Target, a GYD domain-containing protein from Rhodobacterales: MTLQLLCSFTATDDGWQAAYDQSAETRAQAGLTQLQLWRAADEPGTVWALYGVNDRAKAQGWLDGAAQLSGGRVASASFLTTL

Starting binder, a 123-residue nanobody (VHH): QVQLQESGGGLVQAGDSLRLSCAASGRTSSISVMGWFRQAPGKEREFVAASGSYTYYADSVKGRFTISRNNAKNTVYLQMNSLKPEDTAVYYCVAVYKNPDGKTRRLRFTEYWGQGTQVTVSS

Predicted complex (target, then binder):
Amino acid sequence: MTLQLLCSFTATDDGWQAAYDQSAETRAQAGLTQLQLWRAADEPGTVWALYGVNDRAKAQGWLDGAAQLSGGRVASASFLTTL
Amino acid sequence: QVQLQESGGGLVQAGDSLRLSCAASGRTSSISVMGWFRQAPGKEREFVAASGSYTYYADSVKGRFTISRNNAKNTVYLQMNSLKPEDTAVYYCVAVYKNPDGKTRRLRFTEYWGQGTQVTVSS
Repeated sequence: MTLQLLCSFTATDDGWQAAYDQSAETRAQAGLTQLQLWRAADEPGTVWALYGVNDRAKAQGWLDGAAQLSGGRVASASFLTTL
Repeated sequence: QVQLQESGGGLVQAGDSLRLSCAASGRTSSISVMGWFRQAPGKEREFVAASGSYTYYADSVKGRFTISRNNAKNTVYLQMNSLKPEDTAVYYCVAVYKNPDGKTRRLRFTEYWGQGTQVTVSS
């Protein structure tokens, strides 16, 4: 599947990483495979993640609210395809 | 702008069932997800289940707990079967409110939490 999802998170809490790690099963249930996780070099309160998307409808359902229950605030999201 | 009221907790024996309810009031039309977390004494709060477009469960409760939602009543339920002593915790209802902004790609959410209901499972 060539569909990917690029997300940013507001990650200013010391506990963000632990909460993110605890939500790995929720992301798996949403059909997301983590490909990369970055901290923005010039914005240390911002984390970026790239996911492979195995089911677009489930990924959208996750973005619609369940992602917030993962201990992070999703600030932006874009579905992407390979050129 | 959303208030959550949990009910249904109590003291039961291992193997018993309980059903928790959480009613949302206030500005409920934009609630995208409702769910449950729990916190046992001396432990970190942990995710239990959530209901939105899809349902989600923690591994520790899969097959034993069922989340459901009555949208007309803005109420979420957690049916807890085959309870174990390790399920003892304060159970918190959570609702995620999605801010309607169709002109930007920014996602804006607010979380509302209930006050919690105690579930105690004796062996």

The site centred on the target's largely helical stretch from Asp64 to Leu69 and the strand beginning at Ala75. Binder Val33, Phe37, Val94 and Val96 gathered around target Leu69. From CDR3, Lys98 formed a salt bridge with target Asp64, and Leu107 made a backbone hydrogen bond with target Ala75, while CDR2 reached toward target Thr26 and Gln29. Residues are numbered sequentially along each chain, not by an antibody convention.

All structures and binding effects here were computational predictions, with no experimental measurement behind them. Each mutant was built on the current lead, the best design up to that point, and compared with it.

## Mutant 1: Y56T

Y56T, in CDR2, was predicted to be beneficial. Tyr56 had packed against target Thr26, Gln29 and Ala66, whereas the smaller threonine only grazed Ala66 and Ser70. The binder shifted its pose: Arg45 gained a salt bridge with target Asp13 and Val33 reached Gln68, while Tyr54 left Ala57 and Lys58. Removing the ring probably allowed a better overall fit, and this mutant became the current lead.

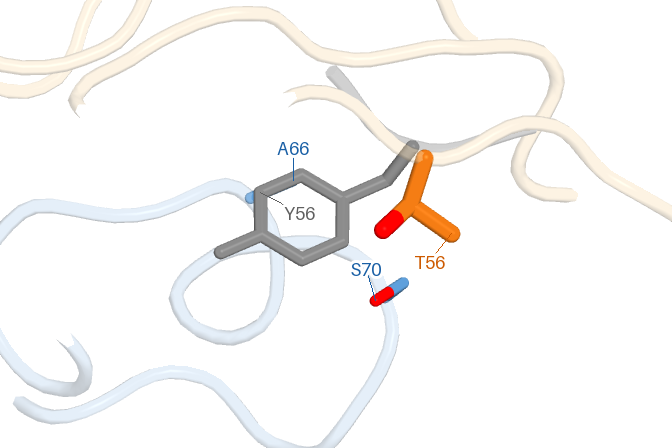
Y56T near target Ala66 and Ser70, with the old binder laid onto the new pose, the old side chain in gray, the new one in orange and target residues in blue. In every panel, a dashed line is a polar contact in that particular model; the description keeps to bonds found in a majority of the models.

## Mutant 2: R106L

The CDR3 edit R106L was predicted to be neutral. Arginine and leucine alike only brushed the target strand at Ser76, Ala77 and Ser78, so neither a positive charge nor a hydrophobic group seemed to find a partner there. Arg106 was kept.

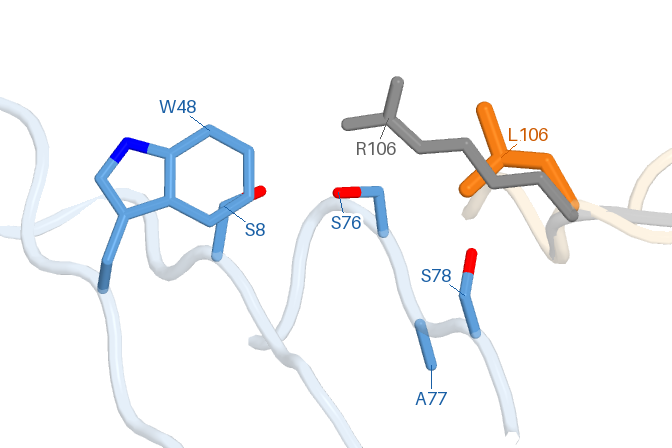
R106L with target Ser8, Trp48, Ser76, Ala77 and Ser78.

## Mutant 3: F109L

With F109L, in CDR3, the modelled interface deteriorated sharply. In the current lead, Phe109 lay against target Leu63, Gln68, Val74, Ala75 and Ser76, and its backbone hydrogen-bonded to that of Ala75. The mutant could not be placed reliably on the target. Leucine is hydrophobic too, but probably lacked the size and flat face to span helix and strand, and Phe109 stayed.

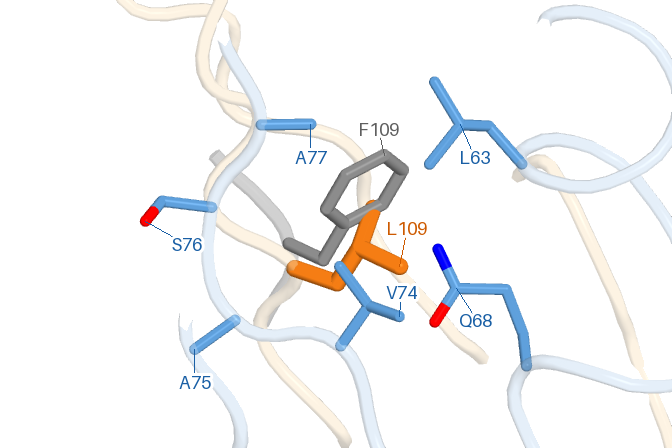
F109L laid onto the earlier pose, with target Leu63, Gln68 and Val74 to Ala77.

## Mutant 4: A50S

A50S, in CDR2, left the modelled interface about as good as before. Ala50 had touched target Ala66 and Leu69, and serine kept only Leu69. Nearby, binder Ser53 lost its hydrogen bonds to the backbone of target Asp64 and Gly65, at surprisingly little cost. The added hydroxyl gained no partner, and the edit was set aside.

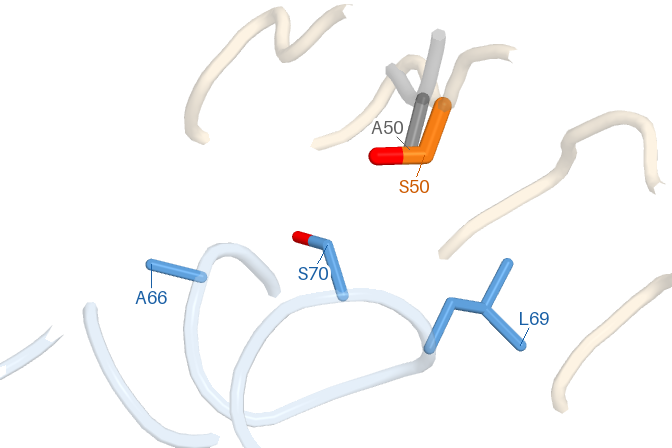
A50S beside target Ala66, Leu69 and Ser70.

## Mutant 5: G35Y

G35Y, in CDR1, was predicted to be strongly deleterious. Gly35 had made only slight contact with target Leu69, and with tyrosine no dependable binding pose emerged. A glycine that touches little may still be providing space, and the ring probably crowded the hollow that received Leu69. Glycine was retained.

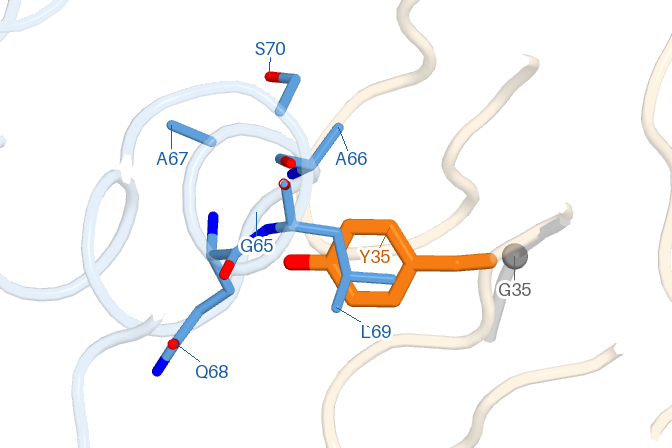
G35Y laid onto the earlier pose, with target Gly65 to Ser70.

## Mutant 6: T56E

The modelled interface improved with T56E. Where threonine had hardly reached the target, Glu56 hydrogen-bonded to Thr26 and Ser70 and packed against Ala66. Binder Tyr54 also gained packing and a hydrogen bond with target Trp62. A carboxylate on a flexible side chain suits hydroxyl partners, and it seemed to offer reach without the bulk of the original tyrosine. The current lead now carried Glu56.

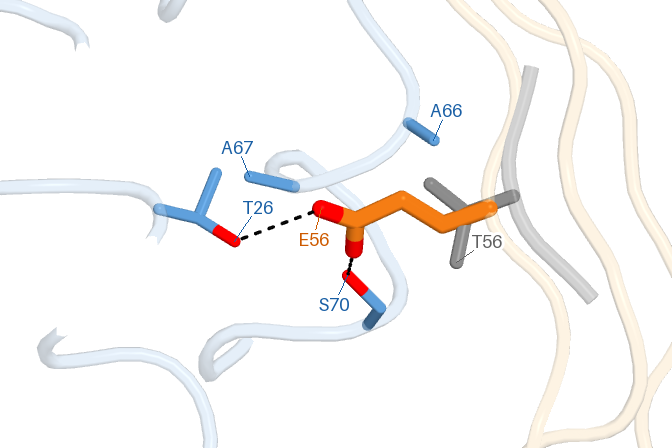
T56E among target Thr26, Ala66, Ala67 and Ser70.

## Mutant 7: L107Q

L107Q, in CDR3, was predicted to be beneficial. Since the change of pose, the backbone of Leu107 had been paired with that of target Ala77. Glutamine preserved this pairing and added a hydrogen bond to target Gln60, which leucine's hydrocarbon side chain cannot make. That gain apparently outweighed the loss of the hydrogen bond from binder Tyr54 to target Trp62. Gln107 joined Glu56 in the current lead.

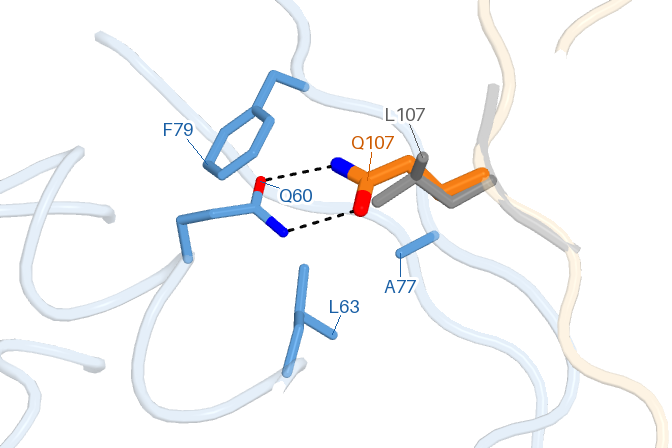
L107Q with target Gln60, Leu63, Ala77 and Phe79.

## Mutant 8: R106L

Tried again, now beside Gln107, R106L was predicted to be neutral. Both side chains still skimmed target Ser76 to Ser78. An edit can behave differently once its neighbours change, but this one did not, and arginine remained.

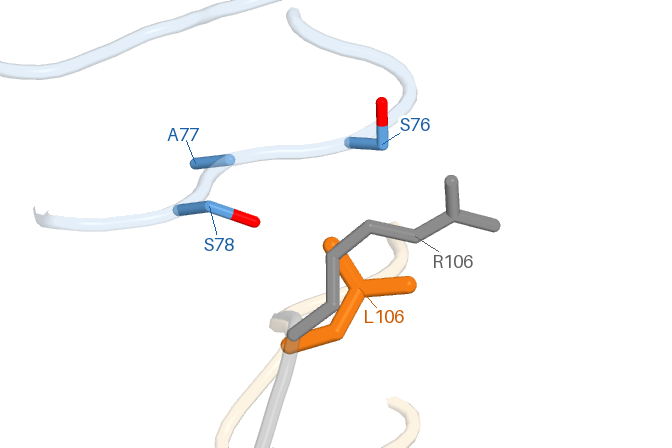
R106L alongside target Ser76, Ala77 and Ser78.

## Mutant 9: E111L

E111L, in CDR3, caused a large deterioration of the modelled interface. Glu111 had packed against target Arg73 and formed a salt bridge with it, while the leucine mutant yielded no trustworthy pose. Replacing the counter-charge with a hydrophobic group probably removed an anchor at this target loop. The edit was discarded.

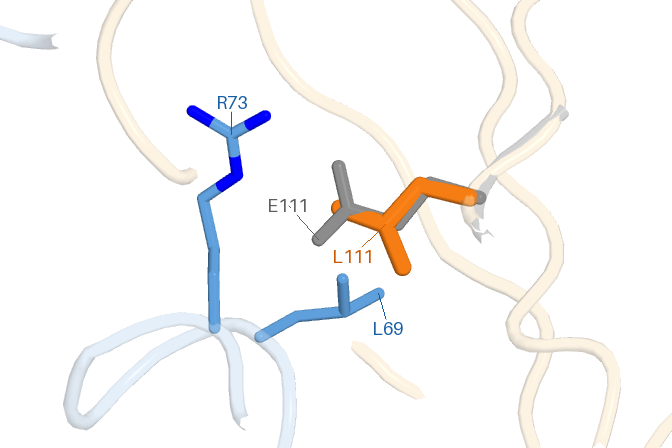
E111L laid onto the earlier pose, with target Leu69 and Arg73.

## Mutant 10: S32A

The predicted effect of S32A, in CDR1, was neutral. Ser32 had lost its hydrogen bond to the backbone of target Asp64 with Y56T, and like the alanine it now only grazed that residue. Binder Tyr54 traded contact with target Ala67 for Gly61. The hydroxyl appeared dispensable, but removing it brought no advantage, so serine stayed.

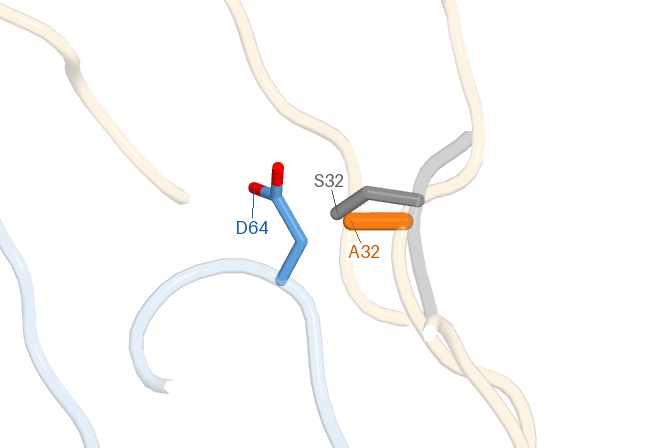
S32A next to target Asp64.

## Mutant 11: E111D

E111D was predicted to be neutral. The shorter aspartate gave up the packing against target Arg73 but kept the salt bridge. Taken with E111L, this suggested that negative charge mattered more here than side-chain length. The current lead kept glutamate.

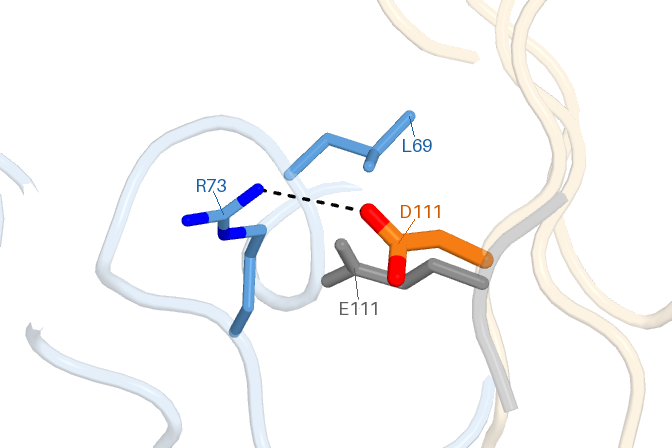
E111D with target Leu69 and Arg73.

## Mutant 12: Q107G

The modelled interface deteriorated severely with Q107G. Gln107 had bonded to target Gln60 and the Ala77 backbone, and the glycine mutant had no reliable placement. Losing the Gln60 bond was unlikely to be the whole cause, since leucine had held a pose without it. Glycine's flexibility may also have loosened the backbone pairing. Gln107 was kept.

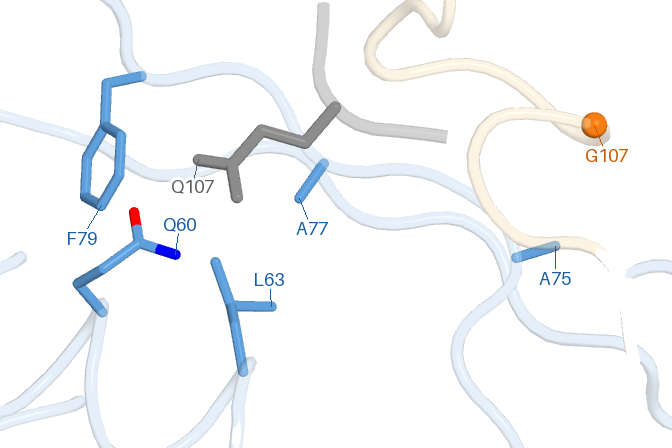
Q107G laid onto the earlier pose, with target Gln60, Leu63, Ala75, Ala77 and Phe79.

## Mutant 13: V94A

V94A, at the base of CDR3, made no appreciable difference to the modelled interface. Alanine still packed against target Leu69, as valine had, although binder Phe109 lost its packing on target Ala75. With other residues also surrounding Leu69, a smaller nonpolar group seemed sufficient. The edit was not carried forward.

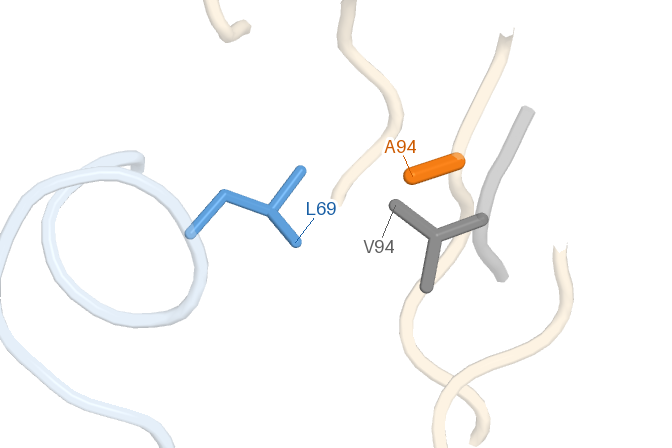
V94A beside target Leu69.

## Mutant 14: A50Y

A50Y was predicted to be neutral. Tyrosine gave up alanine's contact with target Leu69, but packed against Gly65 and Ala66 and hydrogen-bonded to the Ala66 backbone. Binder Ser32 gained a hydrogen bond to target Gln68, while Ser53 lost those to Gly61 and Asp64. Gains and losses apparently cancelled, and Ala50 stayed at a position that had now tolerated both small and large side chains.

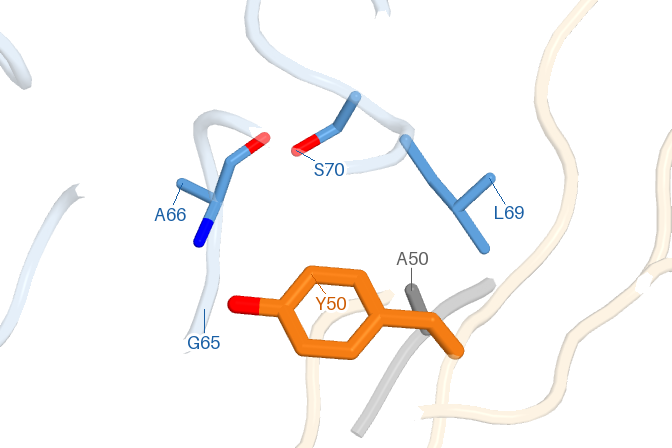
A50Y with target Gly65, Ala66, Leu69 and Ser70.

## Mutant 15: G52V

In CDR2, G52V was predicted to be deleterious. Gly52 had lightly touched target Asp64 and Gly65. Valine packed against Gly65 and binder Tyr54 gained a hydrogen bond to target Ala66, but Ser53 lost its bonds to the backbone of Gly61 and Asp64, and Val33 left Gln68. A50Y had shed the same Ser53 bonds without harm, so crowding or backbone strain may have contributed. Gly52 remained.

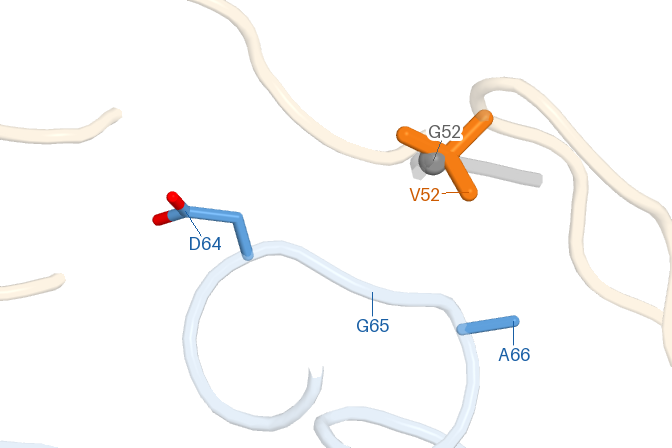
G52V against target Asp64, Gly65 and Ala66.

## Mutant 16: P100V

P100V, in CDR3, improved the modelled interface. Neither proline nor valine made lasting contact with the target, though an unfavorable approach between binder Arg45 and target Arg73, both positive, disappeared. S32A had removed it too without benefit, so the contacts did not explain the gain. Replacing the rigid proline may have let the loop settle differently. Val100 entered the current lead.

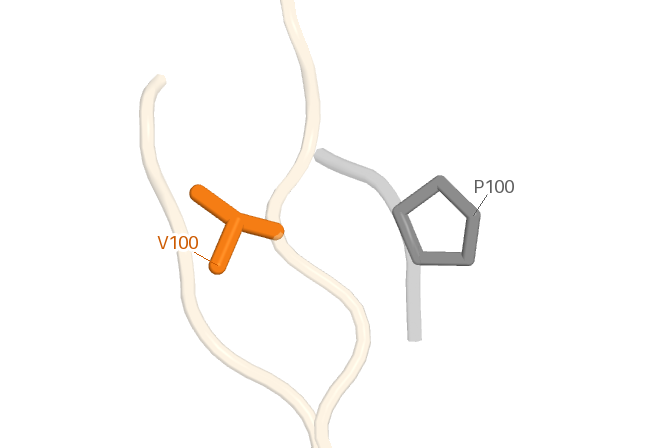
P100V, with no target residue close enough to be drawn.

## Mutant 17: G52K

G52K was predicted to be highly deleterious. Like glycine, lysine only brushed target Asp64 and Gly65, and it formed no salt bridge with the aspartate. Binder Ser53 again lost its bonds to target Gly61 and Asp64, Val33 lost contact with Asp64, and the two arginines drew close once more. Together with G52V, this suggested that CDR2 needed glycine here to lie close to the target backbone. The edit was rejected.

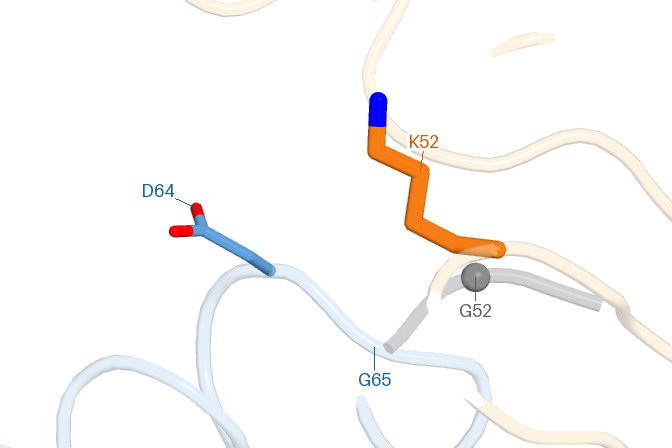
G52K near target Asp64 and Gly65.

## The best design and its lessons

The best design was Y56E/P100V/L107Q, with position 56 reached by way of threonine. Its modelled interface was confidently placed and far better than that of the starting nanobody.

Final sequence: QVQLQESGGGLVQAGDSLRLSCAASGRTSSISVMGWFRQAPGKEREFVAASGSYTEYADSVKGRFTISRNNAKNTVYLQMNSLKPEDTAVYYCVAVYKNVDGKTRRQRFTEYWGQGTQVTVSS

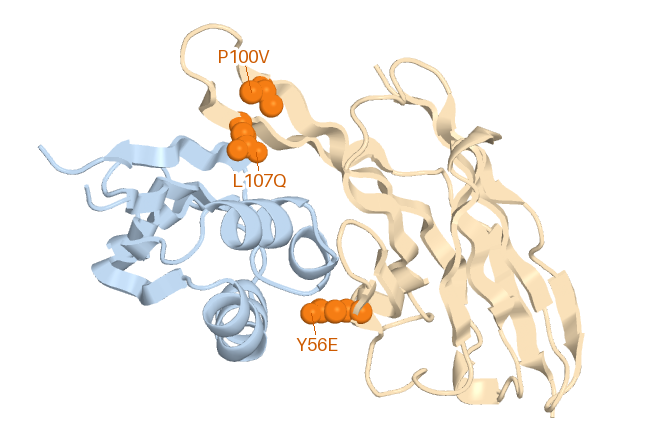
The whole final complex, with the target in pale blue, the binder in pale orange and the side chains that differ from the start as orange spheres.

The predictions favored a nonpolar cradle for target Leu69, formed by binder Val33, Phe37, Phe47, Ala50, Val94 and Val96, with Gly35 leaving room. In CDR2 they favored glycine at 52, beside the Ser53 and Tyr54 hydrogen bonds to the target backbone, and glutamate at 56 to reach target Thr26 and Ser70.

In CDR3, the preferred residues were glutamine at 107, bonding to target Gln60 while pairing with the Ala77 backbone, an aromatic ring at 109 between helix and strand, and either acidic residue at 111 opposite target Arg73. Lys98 kept its salt bridge with target Asp64 but was never varied. Valine was favored over proline at 100 for reasons that remained unclear, while binder positions 32, 50, 94 and 106 tolerated the edits tried without gain.

The predictions argued against adding bulk at binder Gly35 or Gly52, shrinking Phe109 to leucine, stripping position 107 to glycine, and replacing the negative charge at 111 with a hydrophobic side chain.